# Designing a minibinder for Streptococcus cytoplasmic alpha-amylase

A tryptophan on a beta strand is the landmark of this site on cytoplasmic alpha-amylase from Streptococcus. Aliphatic side chains, a phenylalanine and several polar and charged residues share the surface with it.

Target sequence: MAYGEQNDYFDDANCIGWVRSGAENQSPIAVLISNDQENSKSMFVGQEWANQTFVDLLENHQGQVTIDEEGYGQFPVSAASVSVWAANTI

Starting minibinder, 93 residues: RRRLNRLLFAVPNGDVDIAIERDEDGRARGVYIDADGEVTISDDPDGIDLSDIFDDDVLAEIEDAAEEGDREIRTRTSKNGDRVAYLVLPDPD

Modelled complex:
Amino acid sequence: MAYGEQNDYFDDANCIGWVRSGAENQSPIAVLISNDQENSKSMFVGQEWANQTFVDLLENHQGQVTIDEEGYGQFPVSAASVSVWAANTI
Amino acid sequence: RRRLNRLLFAVPNGDVDIAIERDEDGRARGVYIDADGEVTISDDPDGIDLSDIFDDDVLAEIEDAAEEGDREIRTRTSKNGDRVAYLVLPDPD
Repeated sequence: MAYGEQNDYFDDANCIGWVRSGAENQSPIAVLISNDQENSKSMFVGQEWANQTFVDLLENHQGQVTIDEEGYGQFPVSAASVSVWAANTI
Repeated sequence: RRRLNRLLFAVPNGDVDIAIERDEDGRARGVYIDADGEVTISDDPDGIDLSDIFDDDVLAEIEDAAEEGDREIRTRTSKNGDRVAYLVLPDPD
């Protein structure tokens, strides 16, 4: 994923997200907003992040997300909440 | 006039990403990610002026959503041309 590239995930009006790539040595950022329900979204952060863990910088969600071999994470968000996911090594 | 109990918004742009959440005590907490990728977490509600982010039309929409209890997630354009997504949560009282 090129630096500064943003992929939008606006397919669900009740839960939207995006992923913004980081520069070299910088984590991508995955953002989710949900209005009513706990939800999750599969979002691409890059294959270079495979097997790495992401955490919510806002600490609204206590779990960790492990990036799969294809570069996708299954990012959760709590009901009526926002989450900002970044690699656990930041 | 109802206060905004919780305003959740995020501004995805080329220079800065901002996500703001107001907690149960009314304190704003935000994550600011600058163009260098540096992450800052702020709990200073006076440091975030919505009129610096949203033009008057969007501020009016935010106020209307707060009065109507409309929980729709909206995407708009900020004052400096960035896309923004916001959600107004109604006052539980």

That tryptophan, target Trp18, initially meets binder Ala10, Pro12 and Ala85. All structures here are predicted, and every verdict on binding is computed from them rather than measured. Each candidate is made from and compared with the reference, the best design so far. Its mutations carry forward only if it becomes the new reference.

## 1. L89I and D91V

L89I with D91V is predicted to weaken binding. In the reference, binder Leu89 rests against target Ala80, while binder Asp91 has no lasting partner. The candidate cannot be placed reliably on the target, so contacts do not explain the loss.

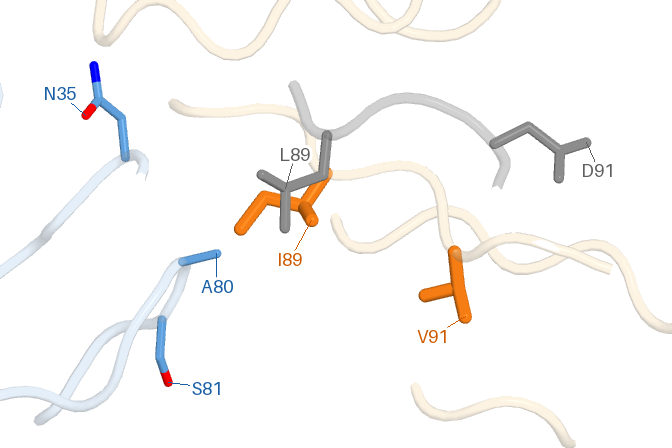
L89I and D91V with target Asn35, Ala80 and Ser81, showing old side chains in gray, new ones in orange and target residues in blue. Here and below, any dashes link polar atoms that lie close in one sampled model; the discussion ignores those that don't recur across predictions.

## 2. P12Q, R29H and L89I

P12Q, R29H and L89I leave predicted binding about the same. Binder Gln12 keeps the loop's packing on target Gln6 and Trp18 and adds a hydrogen bond to Asp8, but binder His29 loses arginine's hold on target Leu58. These effects may cancel. Binder Ile89 still meets target Ala80.

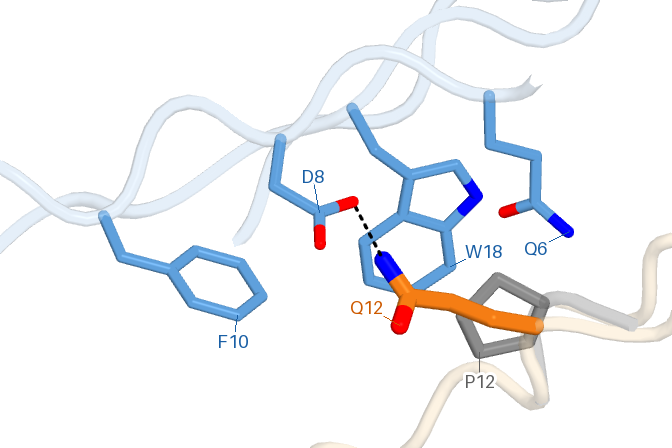
P12Q with target Gln6, Asp8, Phe10 and Trp18.

## 3. D36N and S51D

The predicted effect of the loop mutations D36N and S51D is neutral. Binder position 36 loses its backbone hydrogen bond to target Gln26, and binder Ala85 slips off target Trp18, at no evident cost. Binder position 51 remains unengaged.

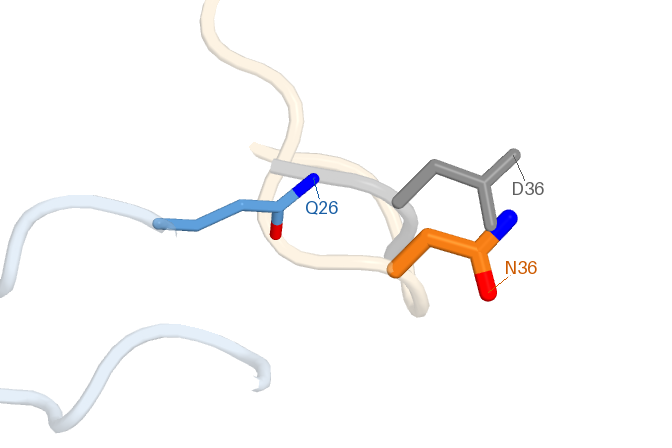
D36N with target Gln26.

## 4. R6M and R71Y

R6M plus R71Y has a negative predicted effect. Binder Arg6 only grazes target Ala80, whereas binder Arg71 forms a salt bridge with target Asp36 and a backbone hydrogen bond to Asn35. Tyrosine cannot supply that charge, a plausible cause, though the candidate's placement is uncertain.

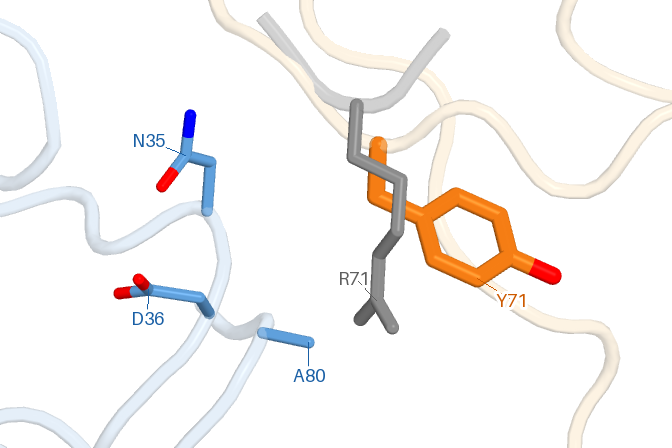
R71Y with target Asn35, Asp36 and Ala80.

## 5. L8I, E38N and T75I

L8I, E38N and T75I are predicted to strengthen binding, and this candidate becomes the reference. Binder Ile8 retains target Ser81 and Val82, binder Ile75 retains target Phe10, and binder Asn38 brushes target Gln26. Elsewhere, binder Val31 gains target Val84, while some packing on target Gln6 and Trp18 goes. Isoleucine favors strands and may suit these largely nonpolar partners, but no mutation is tested alone.

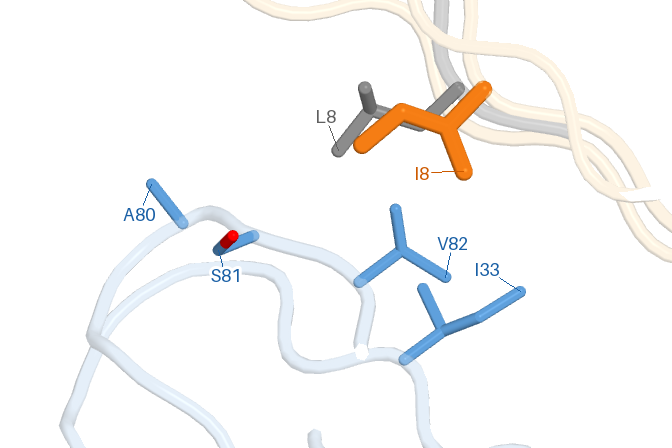
L8I with target Ile33, Ser81 and Val82.

## 6. I8A, I73L and R83P

Predicted binding weakens with I8A, I73L and R83P. The small binder Ala8 hardly reaches target Val82, and binder Pro83 loses target Phe10, while binder Leu73 keeps isoleucine's partners. Lost packing and a proline within a strand are both likely costs.

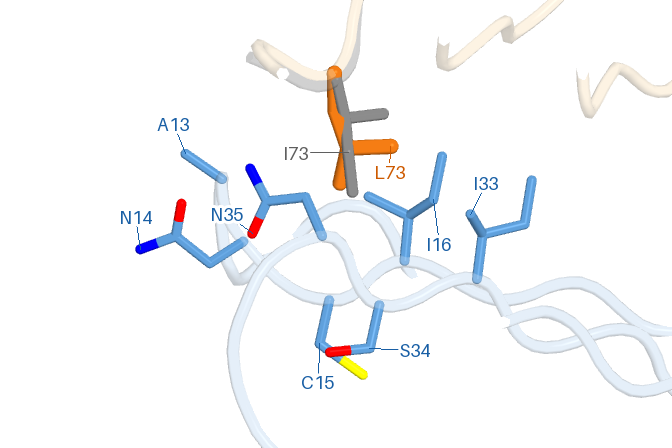
I73L with target Asn14, Ile16, Ile33 and Asn35.

## 7. R6F, V16E and R83P

For R6F, V16E and R83P, the predicted effect is negative. Binder Phe6 loses a hydrogen bond to the backbone of target Ala80, binder Glu16 finds no partner, and binder Pro83 again gives up target Phe10. The repeat casts suspicion on proline without isolating it.

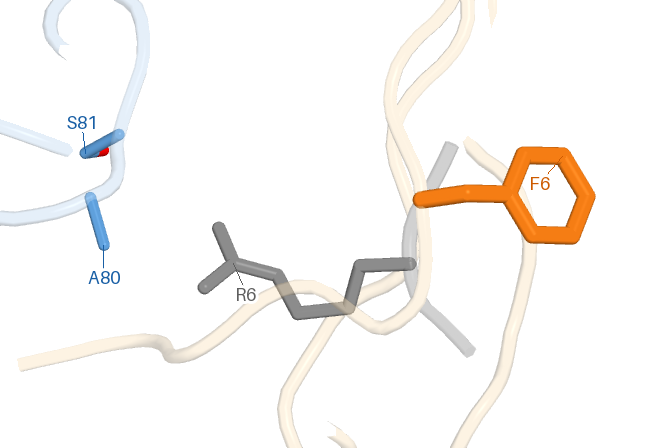
R6F with target Ala80 and Ser81.

## 8. G14D, A19I and A35E

G14D, A19I and A35E make little difference to predicted binding. The larger binder Ile19 reaches from its strand to target Val31 and Val84. Target Arg20 forms a backbone hydrogen bond with binder Asp14 and lightly touches binder Glu35. Why the added contacts bring no benefit is unclear.

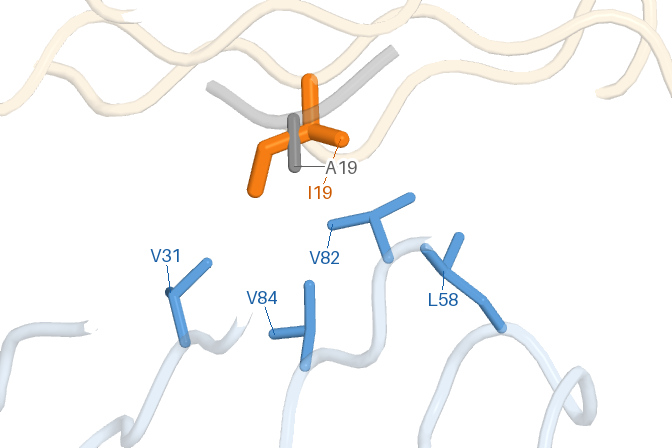
A19I with target Val31, Leu58, Val82 and Val84.

## 9. I8M, D17F and I73L

I8M, D17F and I73L are predicted to weaken binding greatly. No dependable complex emerges. Phenylalanine cannot keep the salt bridge between binder Asp17 and target Arg20, and reshaping two packed isoleucines may add to the damage.

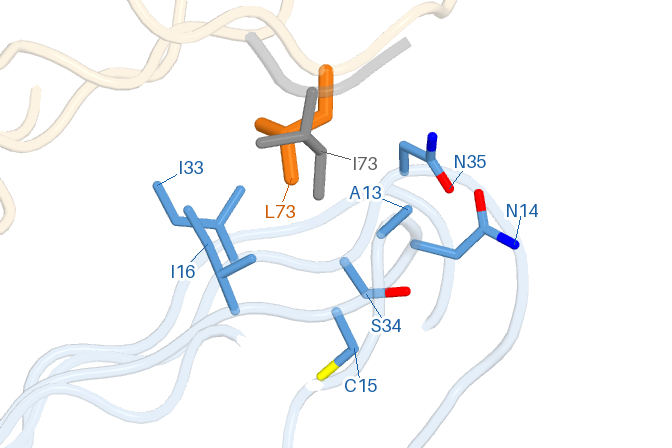
I73L with target Asn14, Ile16, Ile33 and Asn35.

## 10. P12I, D36N and E68R

P12I, D36N and E68R have a strongly positive predicted effect, and all three pass into the new reference. Binder Ile12 packs against target Phe10 as well as Trp18 and makes a backbone hydrogen bond to Gln6. Binder Asn36 makes one to target Gln26, while Arg68 on the binder's helix has no stable contact. Isoleucine may contribute most, since it offers nonpolar bulk to both rings and a backbone NH that proline lacks.

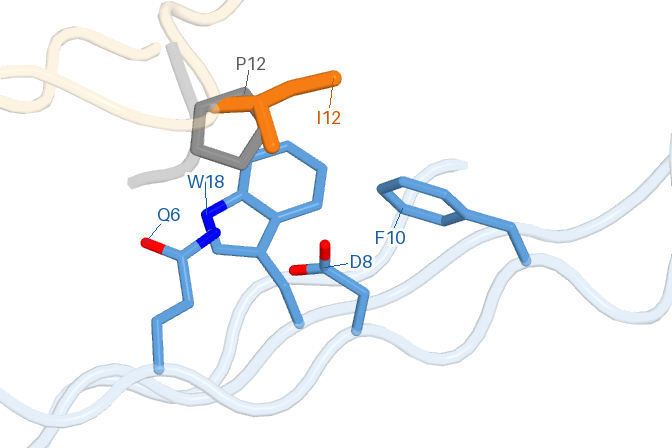
P12I with target Gln6, Phe10 and Trp18.

## 11. I33L, N38G and I73V

Predicted binding falls sharply with I33L, N38G and I73V. In the reference, binder Ile33 meets target Ile29, and binder Ile73 nestles among target Asn14, Ile16, Ile33, Ser34 and Asn35. Valine may underfill that patch and glycine may loosen a strand, but there is no trustworthy pose to check.

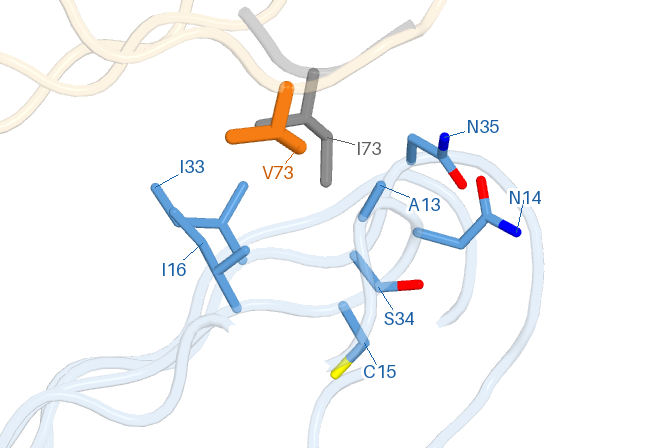
I73V with target Asn14, Ile16, Ile33, Ser34 and Asn35.

## 12. I8A, I12L and D17V

The predicted effect of I8A, I12L and D17V is strongly negative. Binder Ala8 keeps target Val82 but loses Ile33 and Ser81, and binder Val17 forfeits the salt bridge to target Arg20. Binder Leu12 still covers both aromatic rings, so the other mutations seem likelier causes.

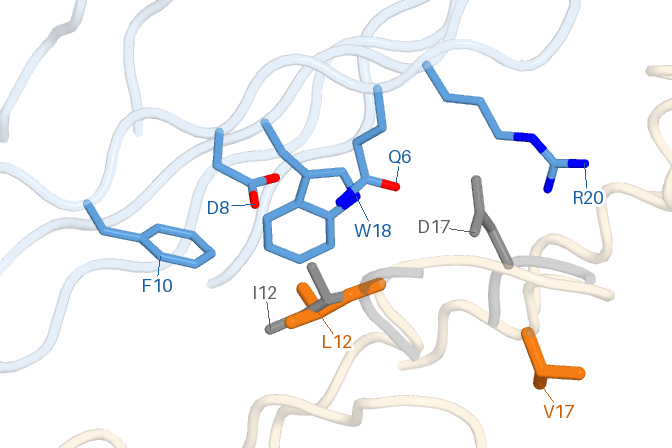
I12L and D17V with target Gln6, Phe10, Trp18 and Arg20.

## 13. G14V, N38H and A85K

G14V, N38H and A85K are predicted to weaken binding severely. The candidate's position on the target is unresolved. Valine may strain the loop where binder Gly14 hydrogen-bonds to target Arg20, and binder Lys85 would put a long, charged chain near the nonpolar target Ile16 and Ile33.

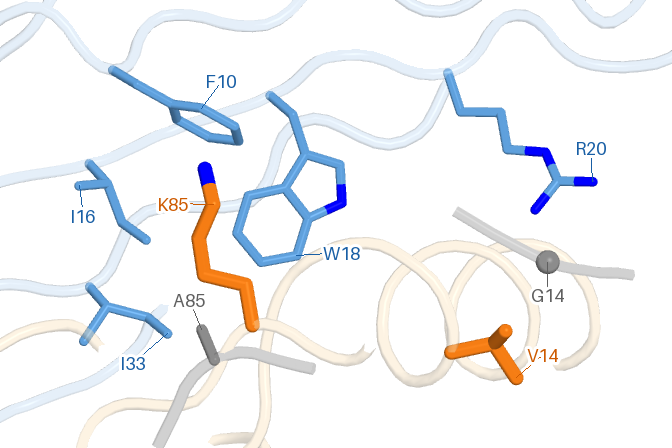
A85K and G14V, laid onto the reference's pose, with target Ile16, Trp18, Arg20 and Ile33.

## 14. E21N and L87N

Together, E21N and L87N weaken predicted binding. The shorter binder Asn21 loses the hydrogen bond to target Asn60. Binder Asn87 trades packing on target Ile33 for a hydrogen bond to the backbone of Ser34, possibly a poor exchange beside a hydrophobic side chain.

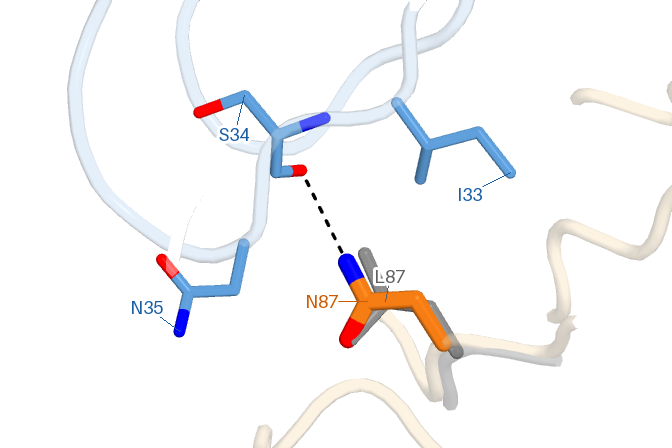
L87N with target Ile33, Ser34 and Asn35.

## 15. R6Q, I12D and D17S

R6Q, I12D and D17S have a negative predicted effect. Binder Asp12 takes over the salt bridge to target Arg20 but abandons Gln6, Phe10 and Trp18, while binder Gln6 and Ser17 lack steady partners. Moving the charge apparently cannot make up for the lost aromatic packing.

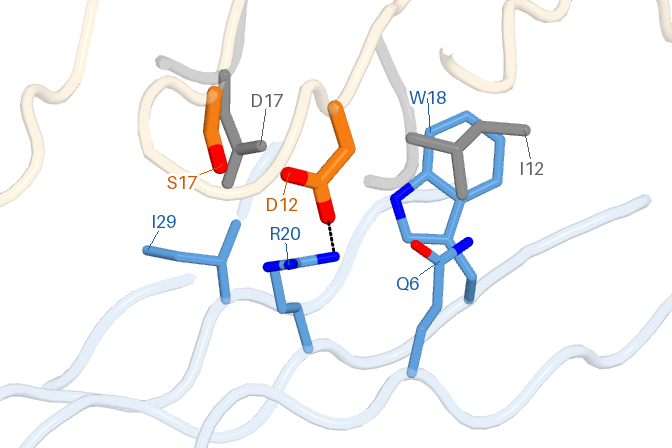
I12D and D17S, with the old binder laid onto the new pose, beside target Gln6, Trp18, Arg20 and Ile29.

## 16. N5Y and I33E

N5Y with I33E is predicted to strengthen binding and becomes the reference. Binder Glu33 forms a salt bridge from its strand to target Arg20, and binder Val39 takes over the packing on target Ile29. Binder Tyr5 makes no lasting contact, so the new charge pair is the likelier source of the gain.

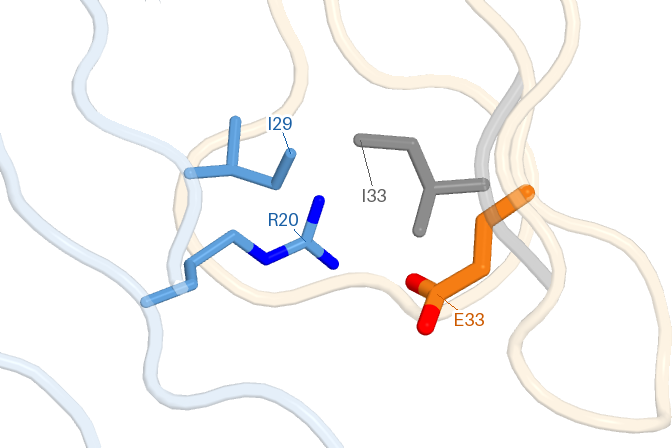
I33E with target Arg20 and Ile29.

## 17. G14P, I41V and L87V

With G14P, I41V and L87V, predicted binding weakens. Binder Pro14 loses the backbone hydrogen bond to target Arg20. The shorter binder Val41 and Val87 lose target Leu57 and Ile33, respectively. Contacts gained elsewhere with target Asn35 and Ala80 seem not to compensate.

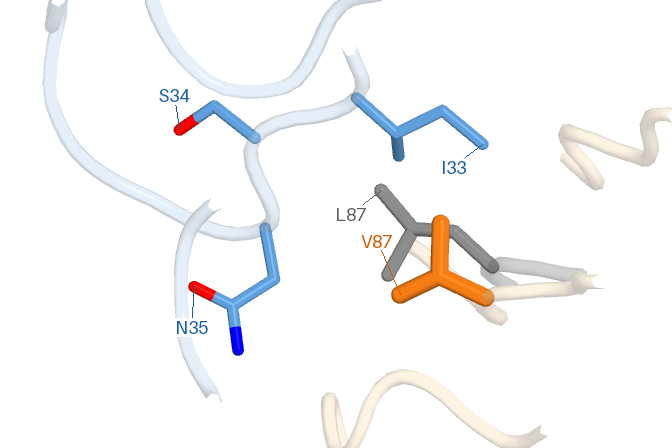
L87V with target Ile33, Ser34 and Asn35.

## 18. I8F, N13L and A19W

I8F, N13L and A19W have a large negative predicted effect. Binder Phe8 retains only target Val82, binder Trp19 finds no partner, and binder Leu13 merely skims target Gln6, as before. Binder Glu21 also loses target Asn60 and Val82, suggesting that the bulky rings disturb the fit of the strands.

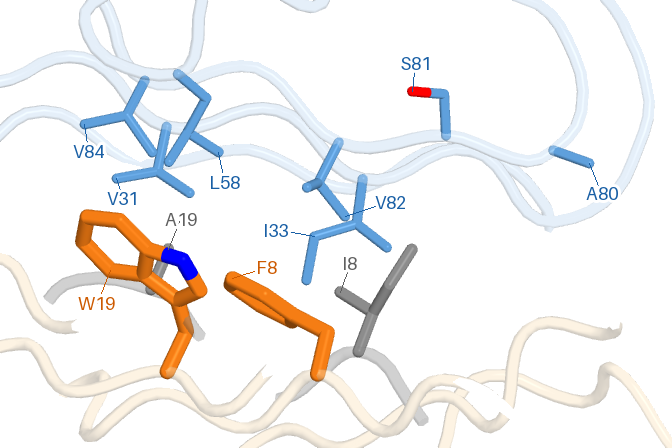
I8F and A19W with target Ile33, Ser81, Val82 and Val84.

## The final design

Candidate 16 is the best overall, with a confidently modelled interface and far stronger predicted binding than the start. It carries N5Y, L8I, P12I, I33E, D36N, E38N, E68R and T75I.

Final sequence: RRRLYRLIFAVINGDVDIAIERDEDGRARGVYEDANGNVTISDDPDGIDLSDIFDDDVLAEIEDAAERGDREIRIRTSKNGDRVAYLVLPDPD

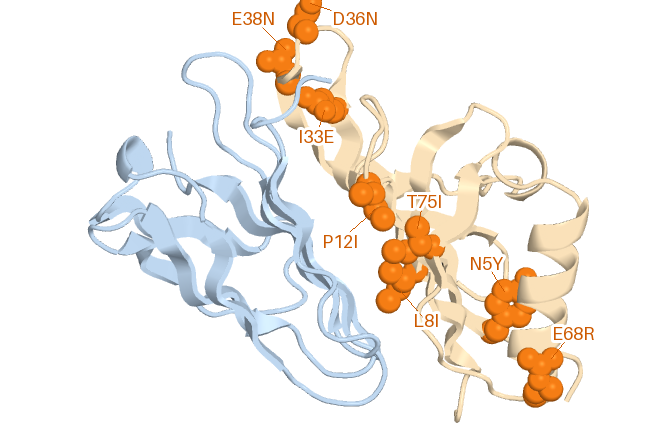
The final complex, with the target pale blue, the binder pale orange and side chains that differ from the start as orange spheres.

## What this target wants

Because mutations come in groups, preferences at single positions are inferences. The predictions favor medium-sized aliphatic side chains at the center of the interface. Binder Ile12 covers target Phe10 and Trp18, and binder Ile75 meets target Phe10 and Ile16. Binder Ile8, Ile73 and Leu87 gather around target Ile33, while binder Val31 and Ile41 lie against target Leu57. Alanine at binder positions 10 and 85 is enough to reach target Trp18.

Around this center, the predictions favor complementary polar groups. Target Arg20 suits an acidic partner, first binder Asp17 and finally Glu33, along with the backbone of binder Gly14. Binder Arg71 and Arg83 pair with target Asp36 and Asp8, respectively, and binder Glu21 hydrogen-bonds to target Asn60.

On the binder, the predictions argue against alanine or an aromatic ring at position 8, aspartate at 12, shorter side chains at 73 and 87, valine or proline at 14, proline at 83 and lysine at 85. They also disfavor leaving target Arg20 without an acid to pair with.